Side-chain swaps in a minibinder designed against glutaredoxin

The target was glutaredoxin: MAKITLYTTDFCPYCVRAKQLLEKRELAFEEINLARDPDGRAKLVELTGMMTFPQILVGSQPLGGYDQLAAADRSGELSALLATA

The starting design was a 92-residue minibinder: SKFRRMRRDAREILKKNKKYFSDEEVEELMDKLSDEELLDGLVQFLLHHGVKSEEAAELLAANAGYAFKKMSPKEQEEFLEYMREGYEIAKQ

Modelled complex:
Amino acid sequence: MAKITLYTTDFCPYCVRAKQLLEKRELAFEEINLARDPDGRAKLVELTGMMTFPQILVGSQPLGGYDQLAAADRSGELSALLATA
Amino acid sequence: SKFRRMRRDAREILKKNKKYFSDEEVEELMDKLSDEELLDGLVQFLLHHGVKSEEAAELLAANAGYAFKKMSPKEQEEFLEYMREGYEIAKQ
């Protein structure tokens, strides 16, 4: 099973939504909170090209933010990514 | 200052929308968030909704009243829901 990593900040309604989706699907994830880590935020932007939270990785593959997670869940792409990562 | 204007504008937006917030809830939210937390939350919303840089989002957040008036009704509703969800986080 591929590892899901969720990058978060503190005041983050979209992060709560992402966690709720993953929990509803019974998918384990590692949460990395970057609220007080500006270097970590900069490295994440370099890796993904996104400045928003949350950001979700499946294995080493950036999935995007909450909207992309929700879309991947609805389409079945999330299950496919977990099967191949 | 930009933080004072940001907070004034945010209070006005939320207090005018009684469907989402009572006046007491707005003041509780403003009390619980630091300037930096409120700014970050507004910036994040703006970046999610098409603003292309953190710098542009910070300028809009500092002028939140103007930014809100430019939103479509759907975006305004999404903003109010976002702030309501943020209030639930802040209560904890």

The site on the target comprised a loop from T9 to C12, a helical stretch bearing P13, Y14, V16 and R17, a second loop from M51 to F53, and R41 on another helix. The binder faced it mainly with helices 3 and 6. Every structure and outcome here came from a model's prediction of the interface, and none was measured.

1. The first candidate swapped H to F at position 48, in binder helix 3. The histidine had rested against target Y14 and T52 and hydrogen-bonded to the backbone of F53. The calculation disfavored the swap. Phenylalanine touched target Y14 and D67 but could not make that hydrogen bond, which probably explained the loss.

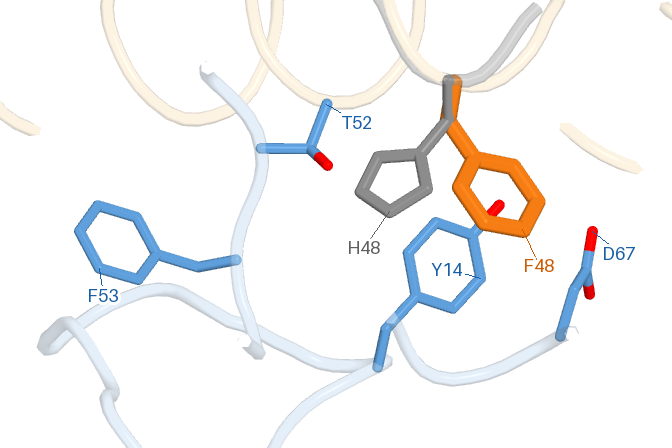
H to F at position 48, with the old side chain gray, the new one orange, and target Y14, T52, F53 and D67 blue. Each close-up shows one of several predicted models, with close polar atoms joined by dashes; a bond that most other predictions lack is treated as absent in the text.

2. Next came L to Q at position 33, a loop residue lying against target F11, together with H to V at position 48, the partner of target Y14, T52 and F53. This candidate underperformed badly in silico. The model could not place it reliably, so no contacts could be read. Removing a hydrophobic contact and a hydrogen bond together may have been too costly.

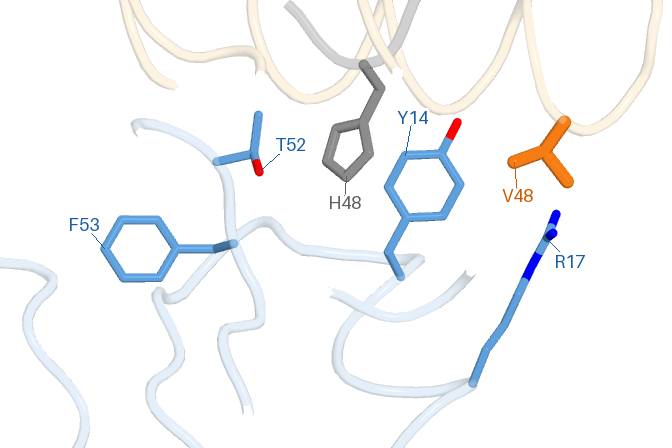
H to V at position 48, overlaid on the earlier pose, with target Y14, R17, T52 and F53.

3. D to N at position 9, in helix 1 and without lasting target contact, was paired with L to M at position 47, where helix 3 met target M51. The calculation was indifferent. Methionine kept that contact, apparently an adequate hydrophobic substitute, although binder D40 lost its salt bridge to target R41 and binder Q44 its hydrogen bond to the target M51 backbone. The starting design remained the incumbent.

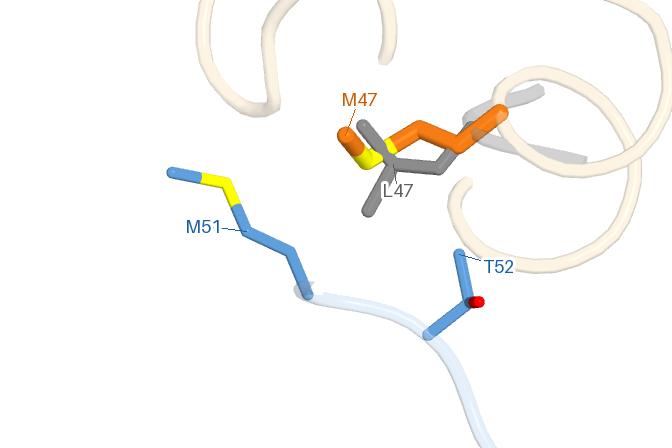
L to M at position 47, with target M51 and T52.

4. H to S at position 49 replaced a helix 3 residue that only grazed target Y14. By the model, binding was about as likely as before, and the swap was not kept. Serine made no lasting contact, suggesting that the histidine's light touch contributed little.

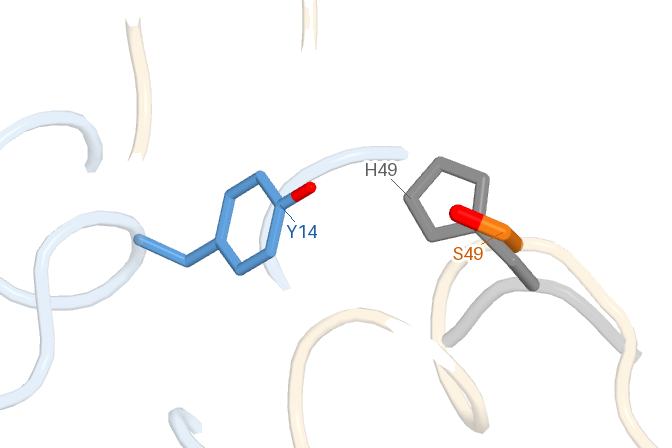
H to S at position 49, with target Y14.

5. L to F at position 33 altered the loop residue resting on target F11. The candidate outperformed the starting design in silico and became the incumbent. Phenylalanine kept the contact, and binder L38 and Y82 now also reached target F11. Fuller burial of that aromatic ring was the likely benefit.

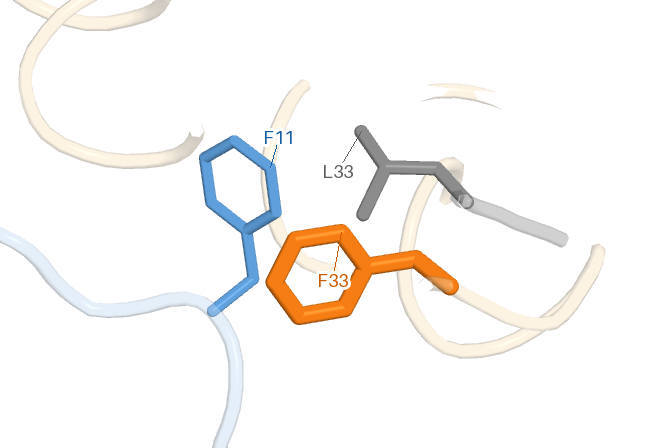
L to F at position 33, with target F11.

6. D to Y at position 40 replaced the helix 3 aspartate that formed a salt bridge with target R41. The model rated this candidate far less likely to bind. Tyrosine lay against target T9 and F53, while binder H48 left target T52 and the F53 backbone for a hydrogen bond with D67. The new packing apparently could not repay the lost charge pair and the disturbed histidine.

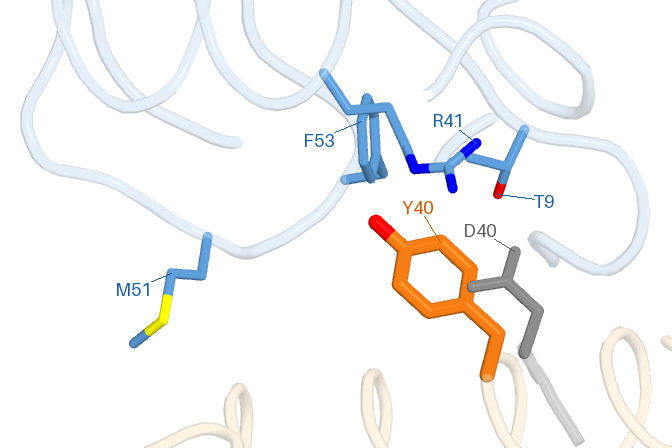
D to Y at position 40, with target T9, R41, M51 and F53.

7. This candidate combined Q to A at position 44, in helix 3, with G to F at position 86, in helix 6. The glutamine had hydrogen-bonded to the backbone of target M51 and F53 and touched T52 and F53, while the glycine had brushed target F11 and P13. The pair was disfavored by the calculation. Phenylalanine packed against both of the glycine's neighbors, but alanine held nothing, the binder shifted, and the salt bridge to target R41 disappeared. Either swap could have been responsible.

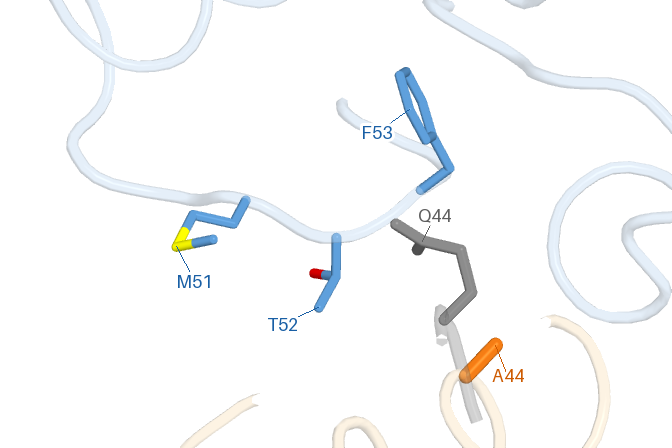
Q to A at position 44, with target M51, T52 and F53.

8. H to Y at position 49 enlarged the residue that skimmed target Y14. It underperformed the incumbent in silico. Tyrosine still scarcely reached Y14, and neighboring binder H48 traded target T52 and the F53 backbone for D67. Since serine had been tolerated here, the extra bulk may have unsettled that histidine.

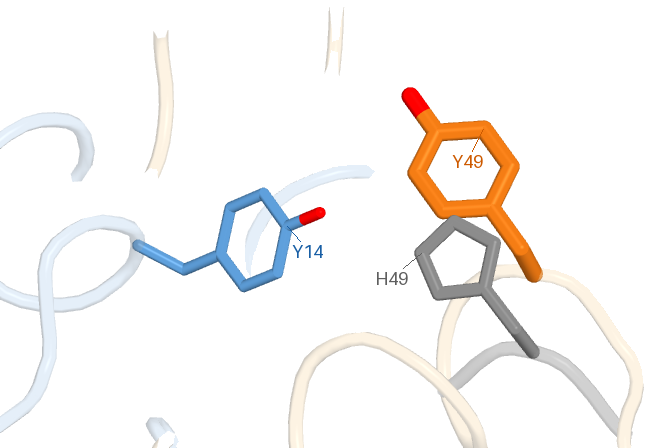
H to Y at position 49, with target Y14.

9. D to E at position 40, the partner of target R41, came with K to R at position 52, a loop residue just within reach of target M51. The candidate drew level in silico, and the incumbent stayed. Glutamate preserved the salt bridge and added packing and a hydrogen bond with target T9, while arginine remained marginal. At position 40, charge seemed to matter more than exact length.

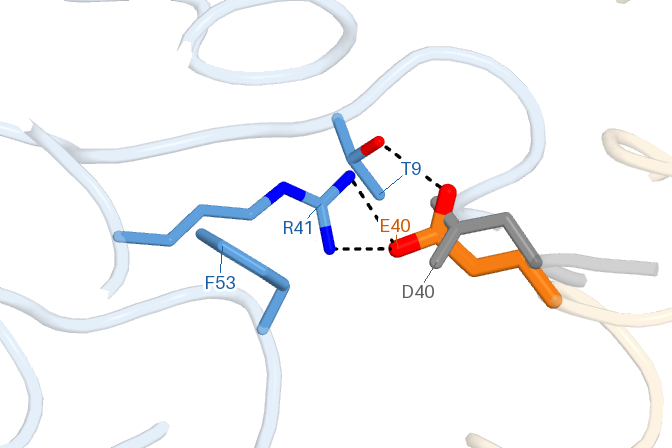
D to E at position 40, with target T9, R41 and F53.

10. Q to R at position 44 replaced the glutamine bonded to the target's M51 to F53 loop, and E to M at position 54 replaced a helix 4 residue lying on target M51. The calculation strongly disfavored the pair. No dependable pose emerged. Arginine may have been too long to reproduce the glutamine's hydrogen bonds, but its effect was not isolated.

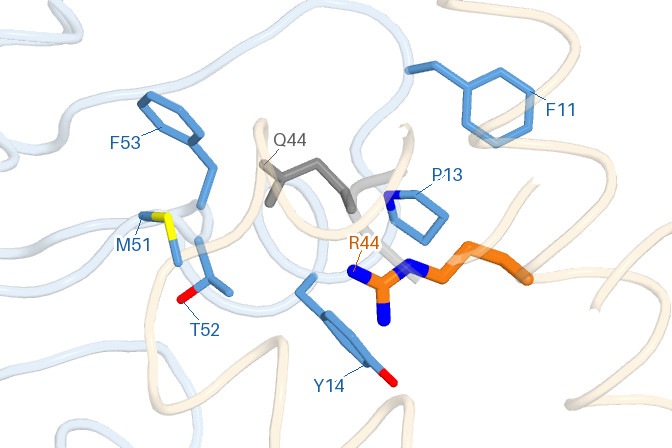
Q to R at position 44, overlaid on the earlier pose, with target F11, P13, Y14 and M51 to F53.

11. Q to H at position 44, facing the same target loop, was joined by H to W at position 49, at the fringe of target Y14. Binding became far less likely, by the model. The new histidine touched target Y14 and F53 without the backbone hydrogen bonds, and tryptophan found no lasting partner. Binder L47 and H48 also lost their hold on the loop, suggesting that these helix 3 contacts depended on one another.

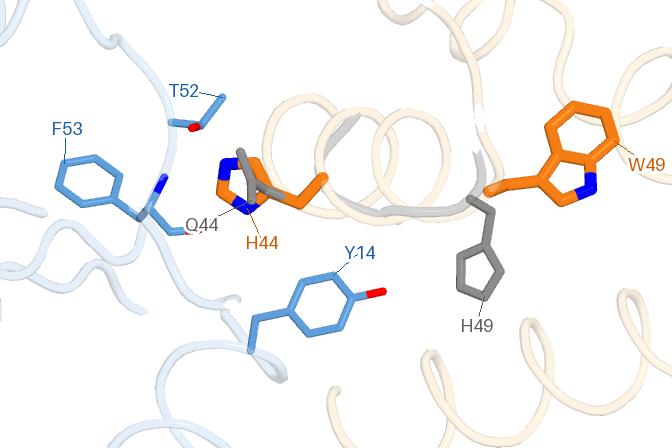
Q to H at position 44 and H to W at position 49, with the old binder overlaid on the new pose beside target Y14, T52 and F53.

12. E to K at position 28 and M to L at position 30 changed two helix 2 residues with no persistent target contact. The calculation showed no real preference, and neither was retained. The new residues also stayed off the target, which probably explained the tie.

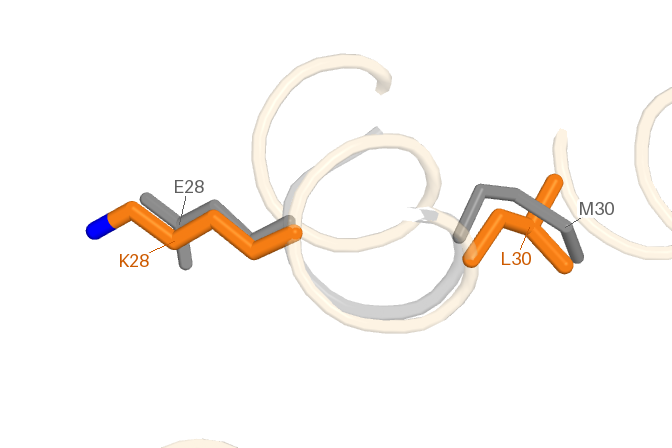
E to K at position 28 and M to L at position 30, with no target residue near enough to draw.

13. Q to F at position 44 replaced the amide bonded to the target M51 and F53 backbone, while G to H at position 86 added a side chain near target F11 and P13. The candidate underperformed by a wide margin in silico. Its placement was too uncertain to interpret. Phenylalanine's inability to replace those hydrogen bonds was one plausible cause, and crowding by the histidine another.

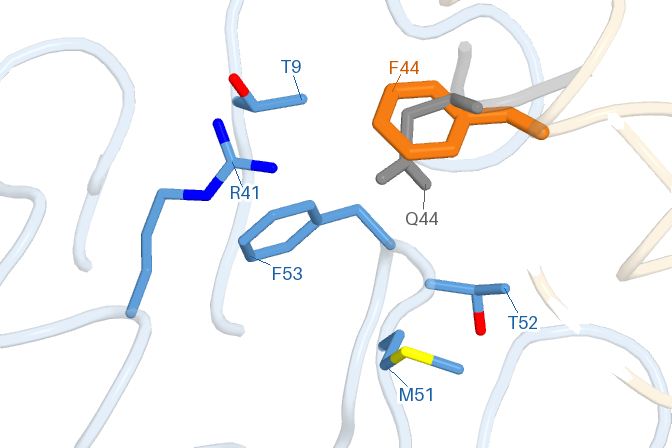
Q to F at position 44, with target T9, R41, M51, T52 and F53.

14. L to K at position 47 was combined with H to F at position 48. The leucine had covered target M51, and the histidine had engaged target Y14, T52 and F53. The calculation heavily disfavored this candidate. Lysine only grazed target T52, phenylalanine lay against target Y14, Y66 and D67, and binder Q44 lost its bond to the target M51 backbone. The phenylalanine alone had cost less in the starting design, so placing a charge beside the target's methionine probably added harm.

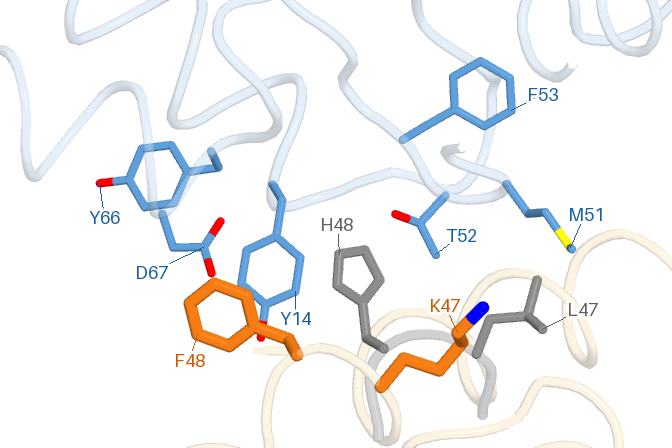
L to K at position 47 and H to F at position 48, with target Y14, M51 to F53, Y66 and D67.

15. F to L at position 33 restored the original residue against target F11, and G to V at position 86 replaced the glycine that lightly met target F11 and P13. By the model, this candidate was far more likely to bind, and it became the incumbent. Valine settled on target P13, and leucine still touched F11. Binder E37 and I89 replaced L38 and Y82 against target F11, and binder D40 gained a hydrogen bond to target T9. Because valine was now the only difference from the starting design, it accounted for the gain over that design. Its compact hydrophobic side chain probably filled a gap beside the proline ring.

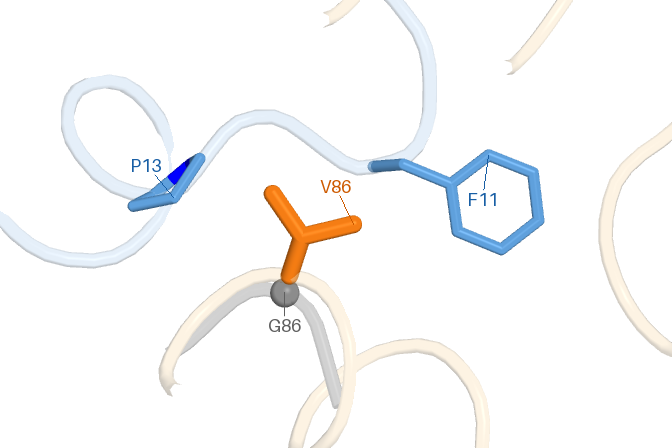
G to V at position 86, with target F11 and P13.

16. E to R at position 54 changed a residue touching target M51, and E to H at position 85 changed a helix 6 residue that lay on target P13 and formed a salt bridge with R17. The result was a tie in silico, leaving the incumbent in place. Histidine kept the proline contact but lost the salt bridge, and arginine sat near the like charge of target R41. The contacts did not explain why this cost so little.

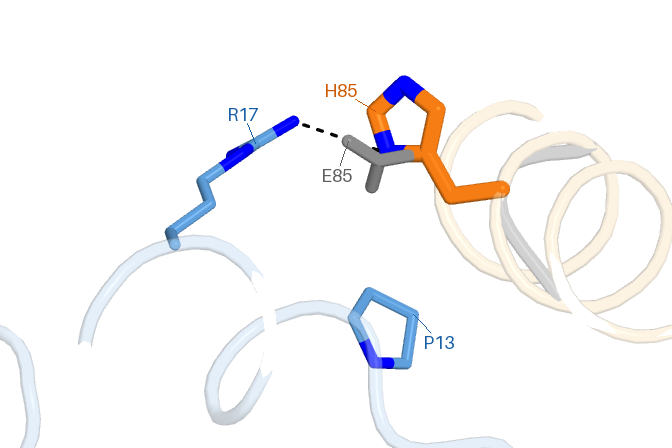
E to H at position 85, with target P13 and R17.

17. G to V at position 41, in helix 3, accompanied E to K at position 78, in helix 6. Neither old residue had held a lasting target contact. The calculation favored the pair, and both were carried forward. Valine just brushed target F11, and lysine stayed clear of the target. These contacts explained little, and neither swap could be credited alone.

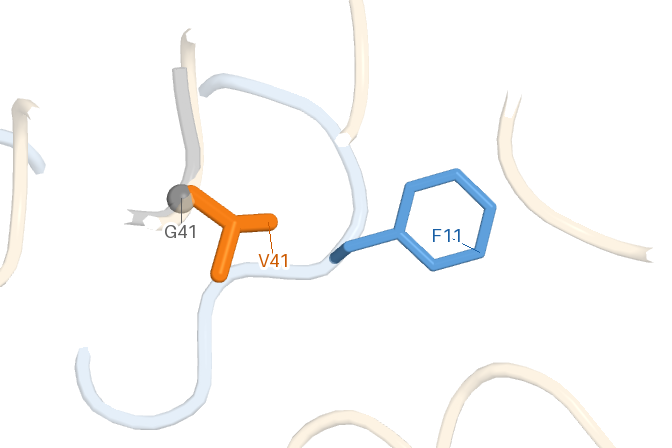
G to V at position 41, with target F11.

The best design overall was candidate 17: SKFRRMRRDAREILKKNKKYFSDEEVEELMDKLSDEELLDVLVQFLLHHGVKSEEAAELLAANAGYAFKKMSPKEQEKFLEYMREVYEIAKQ

It carried G to V at positions 41 and 86 and E to K at position 78. It far outperformed the starting design in silico, and its interface was predicted with confidence.

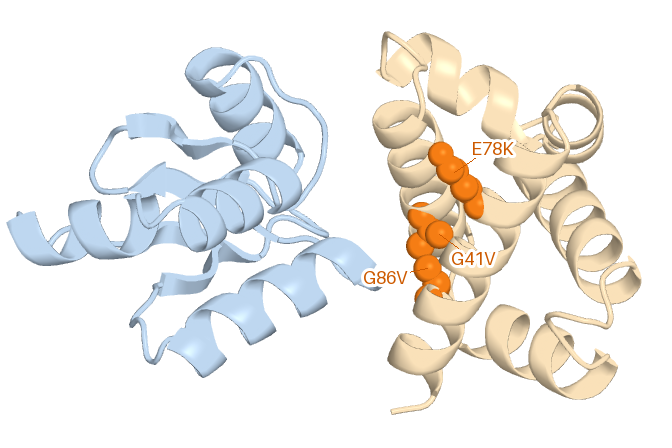
The final complex, with the target pale blue, the binder pale orange and side chains that differ from the start as orange spheres.

Against this target, the predictions favored a binder that held the M51 to F53 loop through backbone hydrogen bonds from binder Q44 and H48, with a hydrophobic L or M at position 47 covering target M51. They also favored an acidic D or E at position 40, opposite target R41. Around target F11 and P13, they preferred hydrophobic packing, above all a compact valine at position 86, alongside binder L33, Y82, I89 and A90. The changes to avoid, by the model, were replacing Q44 or H48, putting a bulky aromatic at position 40 or 49, and probably placing a charge at position 47, though the evidence at positions 44 and 47 came only from paired swaps.